# Substitutions in a minibinder against NusB

The binder covered a mostly helical surface of the transcription antitermination protein NusB from unclassified Candidatus Dependentiae, where aromatic and aliphatic side chains lie among acidic ones. All structures and binding changes described here were computed by a structure prediction model, not measured.

Target sequence: MENSNGNHENIPVKVTELSRKDVRALIYHLLYSVECFDYQSSLNSIVANYNRFYDLDIAEDGEVFNITESVIESRKKLDEVIKPLLANWKLERLSVSTHLILRLAIWELLNTDIAPNIVLNEAIELSKGFSEKDAYKFVNGVLDEALKHLDELKKHK

Starting 64-residue binder: MSPESERLAGAEAVSHFRPGEEPDLESIRRQFPNADDETIEVILEVRRSHWRLYLRLTRRRRRR

Modelled complex:
């Protein structure tokens, strides 16, 4: 039995101890759940389910919650940034997964000091793990274009 | 599949789902007997995504 009742070293993994890759994957899945419920379920209730099922301690004043909430609250602004980067593709033709990966990546570019090439590479990894086949090529093209205009994007955010 | 149809299938995927269990196509077909093949595939892929997340997040708890 994996939940040995005699092993006191089987404590829940604290969210603050997750790798940055695991944190991004967690945030992505929270964004996906909120989007799939069409913003009808509160982030609080979705997080409570994740804490229960993944045995996590996501706190409402913690990084995971705050980033997820900020991406949700700014999604229209993030989409306005994404639209011109798509060239001839329409925003509404993106899959849900690809759309949300781009929102998170653009949010990171605008709101953090993470090196931009790291943001791009991590978004590609998310796309390979959680989006449709070959979507990572599209994600790469969109974010590479964003990097060319990054200073301008930050001034007008 | 349209993004609206994907959202609906995604919502069905996470409803009454346990991320600690590997998803099974036959089980999903039994749970959603009226869903077309495209919807079943989205549900399967979303549940697999959560299964992979579960494995990543819990692997450290299984080690000393």
């Amino acid at each position: 039995m994996e939940n040995s009742n005699g092993n006191h070293e089987n404590i829940p993994v604290k969210v603050t101890e997750l790798s940055r890759k695991d944190v991004r994957a967690l945030i992505y899945h929270l964004l996906y759940s909120v989007e799939c419920f069409d913003y009808q379920s509160s982030l609080n209730s979705i997080v409570a389910n994740y804490n229960r099922f993944y045995d996590l301690d996501i706190a409402e004043d913690g990084e995971v919650f705050n980033i997820t909430e900020s991406v949700i609250e700014s999604r229209k602004k993030l989409d306005e940034v994404i639209k011109p980067l798509l060239a001839n593709w329409k925003l509404e033709r993106l899959s849900v997964s690809t759309h949300l990966i781009l929102r998170l990546a653009i949010w990171e570019l605008l709101n953090t000091d993470i090196a931009p090439n790291i943001v791009l590479n991590e978004a590609i990894e998310l796309s390979k793990g959680f989006s449709e086949k070959d979507a990572y090529k599209f994600v790469n093209g969109v974010l590479d274009e964003a990097l060319k205009h990054l200073d301008e994007l930050k001034k007008h955010k | 599949m349209s993004p609206e149809s994907e959202r609906l299938a995604g919502a069905e995927a996470v409803s009454h789902f346990r991320p600690g269990e590997e998803p099974d196509l036959e089980s999903i077909r039994r749970q959603f007997p009226n869903a077309d093949d495209e919807t079943i595939e989205v549900i399967l892929e979303v549940r697999r995504s959560h299964w992979r997340l579960y494995l990543r997040l819990t692997r450290r708890r299984r080690r000393r």

Binder helix 1 lay against target Glu35, Cys36, Phe37 and Val96, while helix 3 crossed target Asp22, His29, Tyr32 and Tyr54. Each mutant was built from and compared with the reference, the best design up to that point.

## L57V

Binder Leu57 in helix 3 packed against target Leu18, Tyr54 and Leu56. Shortening it was predicted to be neutral, and the reference was kept. Valine no longer reached target Leu56, and binder Arg61 lost its salt bridge to target Asp55, suggesting that both contacts were dispensable.

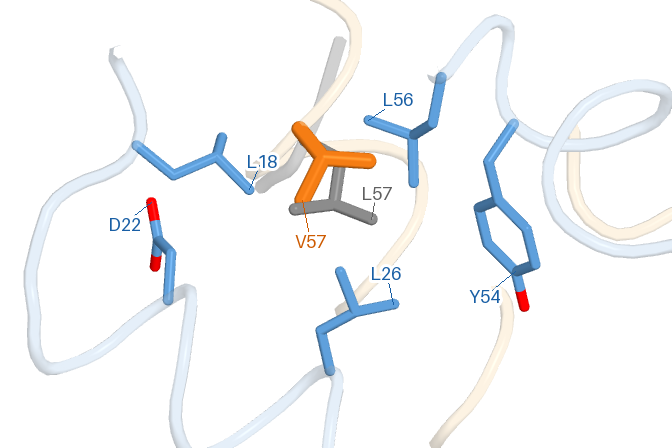
L57V near target Leu18, Tyr54 and Leu56, with the old side chain gray, the new one orange and target residues blue. Each close-up shows one of several predicted models, with close polar atoms joined by dashes; some don't hold up in repeat predictions, and the text doesn't count them.

## L53F+R62G

In helix 3, binder Leu53 sat against target Ala25, Leu26, His29 and Tyr54, while Arg62 had no persistent contact. The mutant underperformed in silico and was discarded. Phenylalanine added target Asp22 to those contacts, Gly62 stayed unengaged, and the side-chain hydrogen bond of binder His50 moved from target Tyr54 to Tyr50. Glycine may have weakened the helix end, but neither substitution was isolated.

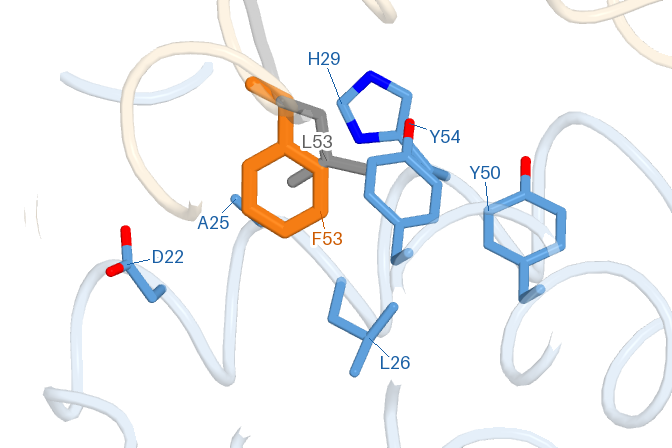
L53F near target Asp22, Ala25, Leu26, His29 and Tyr54.

## R7H

Binder Arg7 in helix 1 formed a salt bridge with target Glu35. Histidine was predicted to be deleterious and was not retained. It hydrogen-bonded to Glu35 instead, while binder Leu53 lost contact with target Leu26. A rigid ring may fit this site less well than a flexible chain.

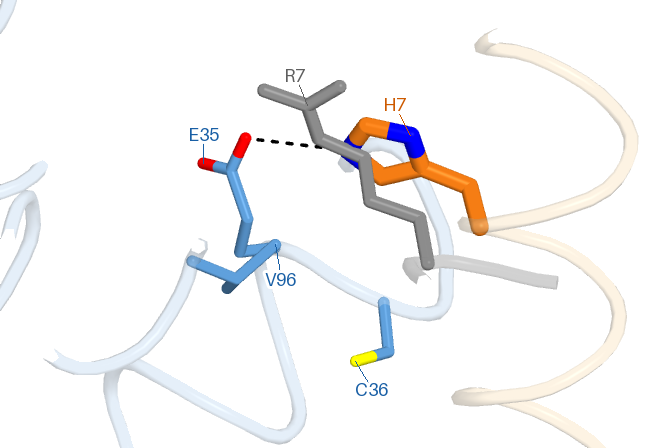
R7H near target Glu35, Cys36 and Val96.

## R7W

Tryptophan next replaced the binder arginine paired with target Glu35. This mutant underperformed in silico and was dropped. Trp7 only grazed target Phe37, the binder shifted, and its Glu6 lost both packing and a backbone hydrogen bond at target Val96. The bulky ring probably hindered the seating of helix 1.

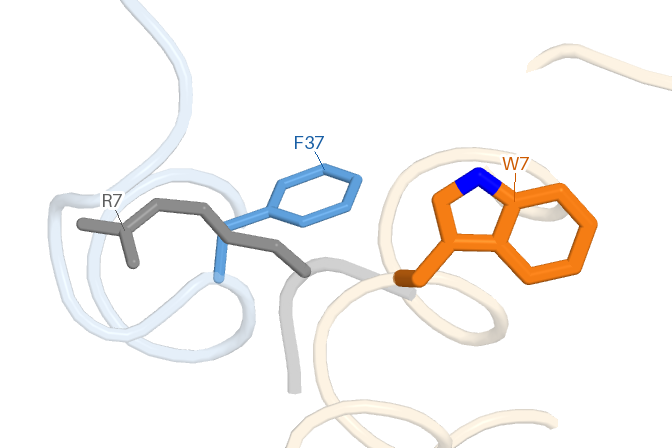
R7W near target Phe37, with the old binder laid onto the new pose.

## P3R

Binder Pro3, early in helix 1, only brushed target Glu92, Leu94 and Val96. Arginine was predicted to be beneficial, and the mutant became the reference. Arg3 formed a salt bridge with target Glu35, hydrogen-bonded to His99 and the Leu94 backbone, and packed against Val96 and His99. Its length and charge apparently engaged polar groups beyond proline's reach.

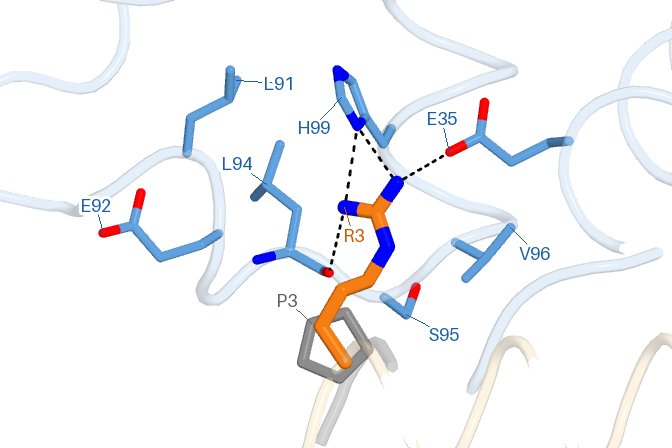
P3R near target Glu35, Leu94, Val96 and His99.

## V46T+R60V

In helix 3, binder Val46 rested on target Tyr32, and Arg60 skimmed target Glu17 and Leu18. The pair outperformed the reference in silico and was carried forward. Threonine, shaped like valine but bearing a hydroxyl, kept the packing and added a hydrogen bond to Tyr32. Val60 lightly touched target Val13, Leu18 and Asp22, and binder Leu53 packed against target Leu26. The new hydrogen bond plausibly helped, although the substitutions were not tested separately.

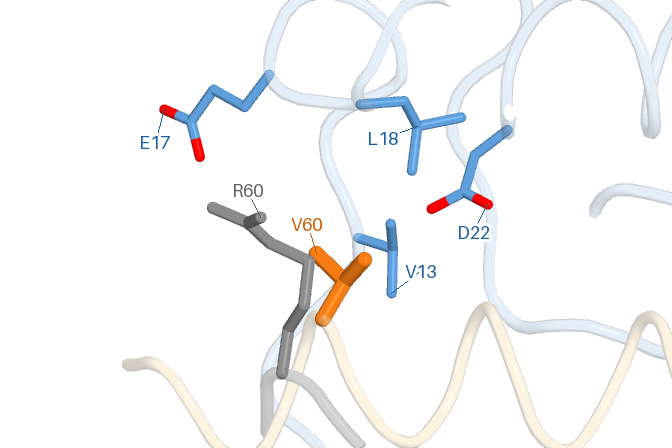
R60V near target Val13, Glu17, Leu18 and Asp22.

## Y54L+R56K

Binder Tyr54 in helix 3 lay against target Tyr54. Binder Arg56 formed a salt bridge with target Asp22, hydrogen-bonded to the Lys21 backbone and touched Phe130. The combination was predicted to be deleterious and was rejected. Leu54 still met the target tyrosine, but Lys56 merely packed against Asp22, and binder His50, Leu53 and Arg61 each lost an interaction with target Tyr54. Losing either arginine's branched hydrogen-bonding group or the aromatic ring could explain the result.

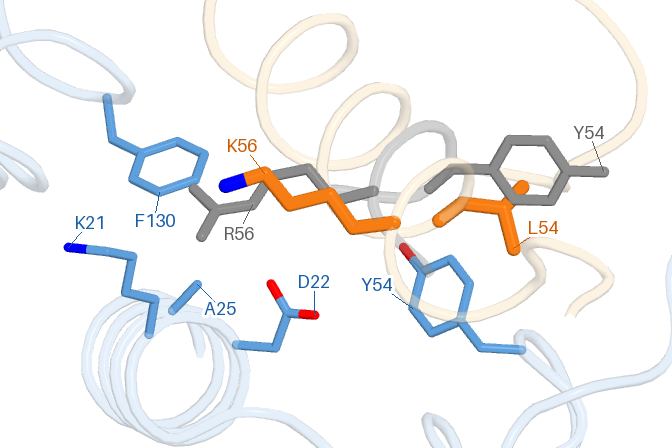
Y54L+R56K near target Lys21, Asp22, Tyr54 and Phe130.

## A11P

Binder Ala11 in helix 1 fitted against target Cys36 and Phe37. Proline was predicted to be strongly deleterious, so alanine stayed. Both contacts persisted, leaving the loss unexplained by packing. Proline lacks the amide hydrogen needed within a helix and probably strained the backbone.

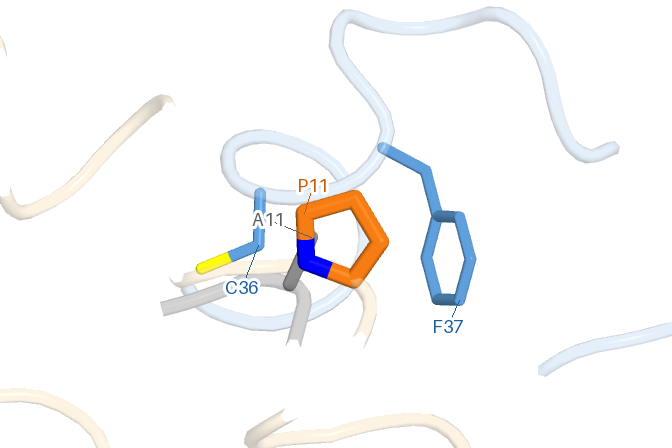
A11P near target Cys36 and Phe37.

## R7L+V60P

Binder Arg7 now packed against target Glu35 and Cys36 without a salt bridge, and Val60 lightly touched target Val13, Leu18 and Asp22. The predicted effect was neutral, leaving the reference unchanged. Leu7 kept the packing and reached target Val96, while Pro60 grazed target Glu9 and Asn10. Position 7 apparently did not need a charge here, and proline may have been tolerable because it lay near the helix end.

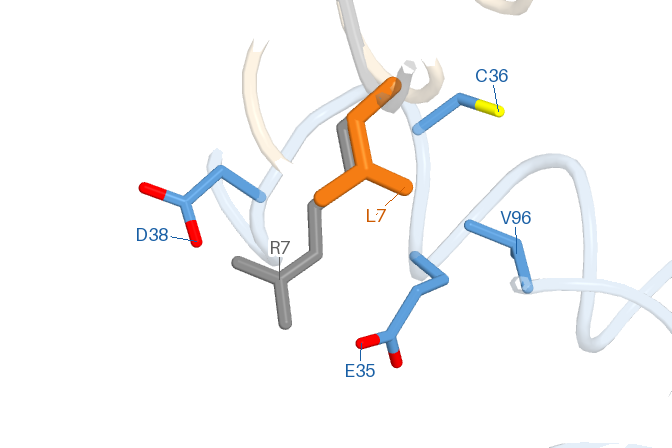
R7L near target Glu35, Cys36 and Val96.

## V14L+R52K

Binder Val14 in helix 1 contacted target Phe37, and Arg52 in helix 3 hydrogen-bonded to the backbone of target Gly129. Together the substitutions were predicted to be beneficial, giving a new reference. Leu14 spread across target Tyr32, Ser33, Cys36 and Phe37, while Lys52 kept the hydrogen bond and packed against target Phe130. Leucine likely filled a largely nonpolar patch more completely, though lysine may also have contributed.

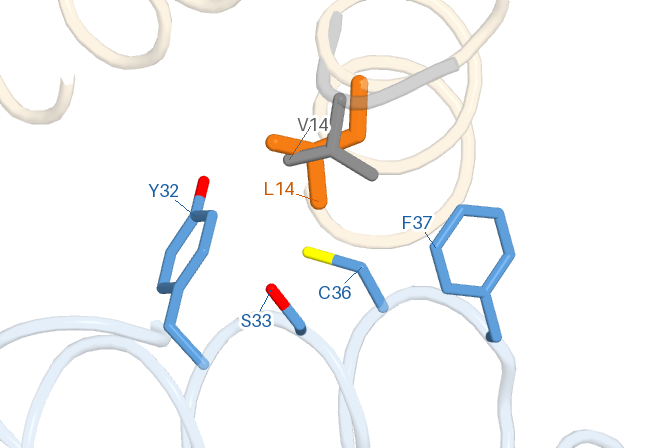
V14L near target Tyr32, Ser33, Cys36 and Phe37.

## L14F

Binder Leu14, nestled against target Tyr32, Ser33, Cys36 and Phe37, was enlarged to phenylalanine. The mutant underperformed in silico, and leucine was kept. Phe14 retained only Phe37, and binder Arg7 lost its hydrogen bond to the target Cys36 backbone. The flat ring was probably too large or rigid for the space leucine occupied.

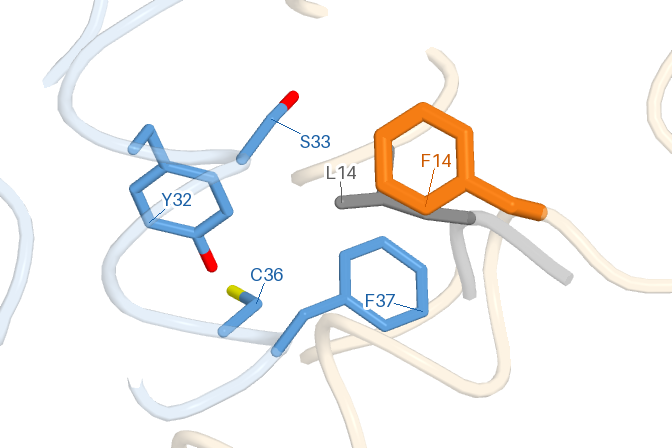
L14F near target Tyr32, Ser33, Cys36 and Phe37.

## R61E

Near the end of helix 3, binder Arg61 touched target Val13 and formed a salt bridge with Asp55. Reversing the charge was predicted to be neutral and was not adopted. Glu61 made no lasting contact, suggesting that this peripheral, probably solvent-exposed ion pair contributed little.

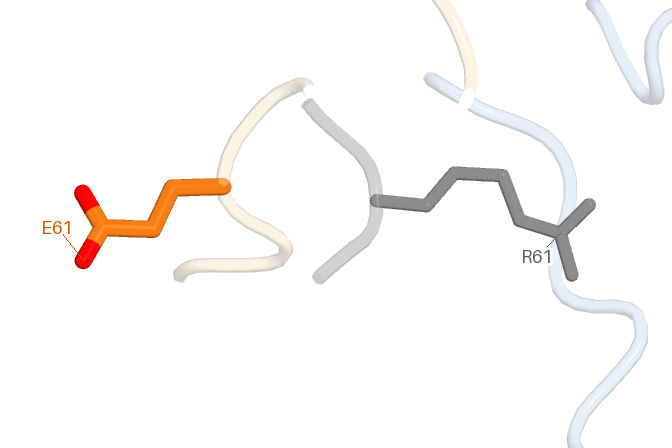
R61E, with the old binder laid onto the new pose and no target residue close enough to be drawn.

## L53F

Binder Leu53, packed against target Ala25, Leu26, His29 and Tyr54, was now replaced alone. The prediction was neutral, and the reference stood. Phenylalanine met the same residues, so the site seemed to accept either hydrophobic side chain. This hinted that R62G caused the earlier loss with L53F+R62G, although the reference had since changed.

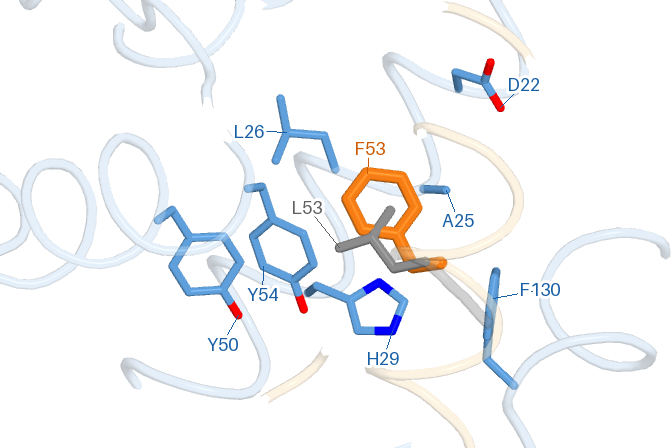
L53F near target Ala25, Leu26, His29 and Tyr54.

## H50A+L53F

Binder His50 in helix 3 packed against target His29 and Tyr50 and hydrogen-bonded to Tyr54, close to the hydrophobic contacts of binder Leu53. This pair was predicted to be neutral and was not kept. Ala50 only brushed target His29 and Tyr54, Phe53 extended to target Phe130, and binder Ser49 lost its hydrogen bonds to target His29. Since L53F alone was also neutral in silico, the histidine appeared dispensable, at least beside Phe53.

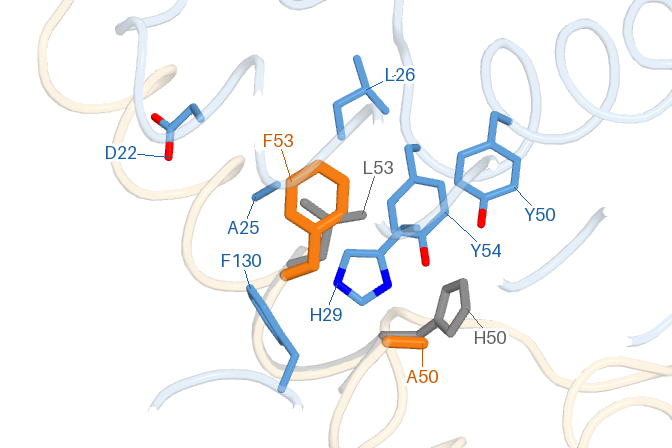
H50A+L53F near target His29, Tyr50, Tyr54 and Phe130.

## R3I+R7W

Binder Arg3 linked target Glu35, Leu94, Val96 and His99, while Arg7 lay along target Glu35, Cys36 and Asp38 and hydrogen-bonded to the Cys36 backbone. The mutant underperformed by a wide margin in silico and was discarded. Ile3 contacted only target Glu92, and Trp7 only target Val96. Neither could pair with Glu35, and losing the Arg3 network probably compounded the poor fit of tryptophan.

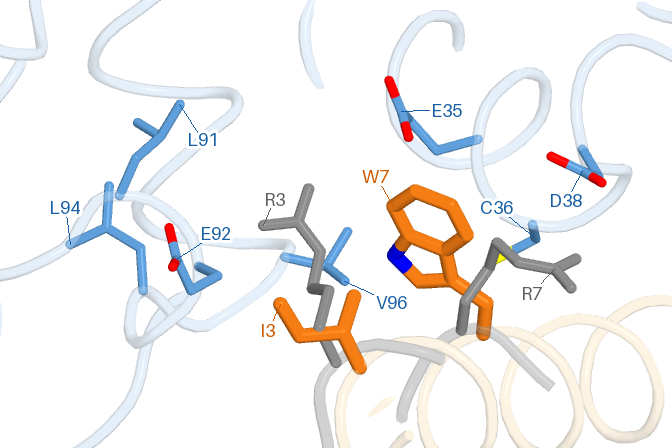
R3I+R7W near target Glu35, Cys36, Glu92, Leu94 and Val96.

## R18N+L53F

Binder Arg18 lay in a loop without a stable target contact, and Leu53 rested on target Ala25, Leu26, His29 and Tyr54. No clear change in binding was predicted, so the reference remained. Asn18 stayed unengaged and Phe53 kept leucine's partners, consistent with both positions tolerating these replacements.

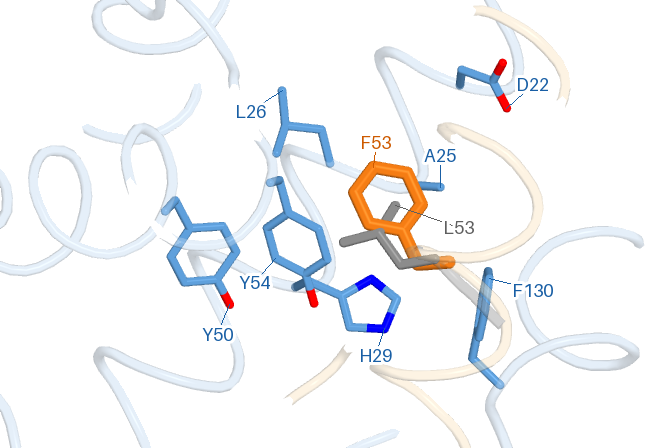
L53F near target Ala25, Leu26, His29 and Tyr54.

## R7A+S15R

Binder Arg7 contacted target Glu35, Cys36 and Asp38, and Ser15, in the loop after helix 1, grazed target Phe37. The pair was predicted to be neutral and was not adopted. Ala7 only skimmed target Cys36 and Val96, Arg15 packed against Phe37, and binder Arg3 lost its hydrogen bond to the target Leu94 backbone. Arg7 thus appeared replaceable in this background, although Arg15 may have offset a loss.

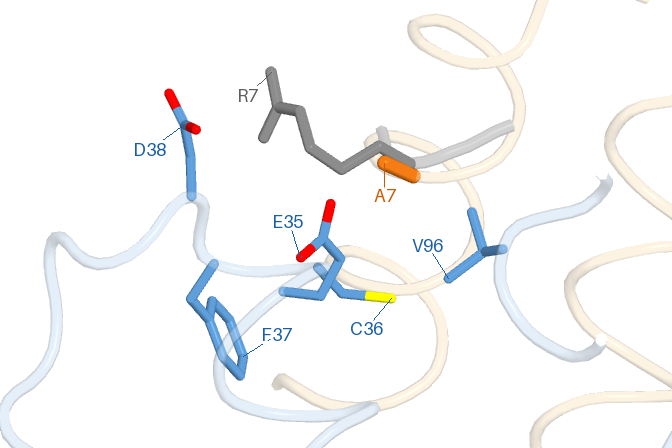
R7A near target Glu35, Cys36, Asp38 and Val96.

## What the target wants from a binder

The best design combined P3R, V46T+R60V and V14L+R52K. It far outperformed the starting binder in silico, and its interface was predicted with confidence.

Final sequence: MSRESERLAGAEALSHFRPGEEPDLESIRRQFPNADDETIEVILETRRSHWKLYLRLTRVRRRR

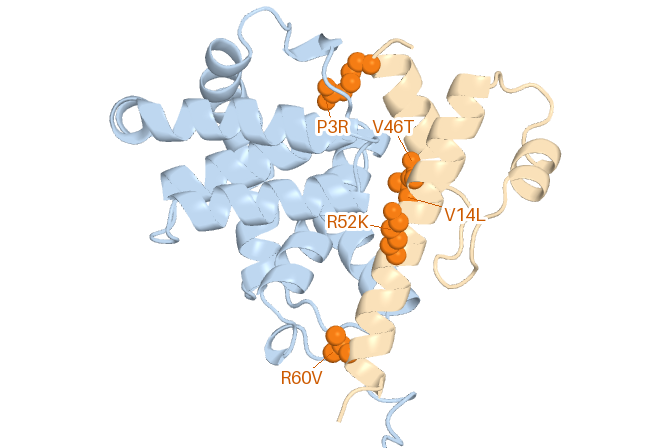
The final complex, with the target pale blue, the binder pale orange and side chains that differ from the start as orange spheres.

On binder helix 1, the predictions favored arginine at position 3 to engage target Glu35, His99 and the Leu94 backbone. They also favored helix-compatible alanine at 11 against target Cys36 and Phe37, and leucine at 14 to fill the patch from target Tyr32 to Phe37.

On binder helix 3, they favored threonine at 46 beside target Tyr32, lysine at 52 near target Gly129 and Phe130, tyrosine at 54 against target Tyr54, arginine at 56 for target Asp22, and valine at 60 near target Leu18. Each of these preferences rested on paired substitutions. Binder position 53 accepted leucine or phenylalanine, and positions 18, 50, 57 and 61 tolerated the replacements tried.

The predictions disfavored proline at binder position 11, phenylalanine at 14, and histidine or tryptophan at 7, where leucine and alanine were tolerated in paired mutants. Overall, they favored intact helices, nonpolar side chains sized to their sites, and polar groups able to reach specific target partners.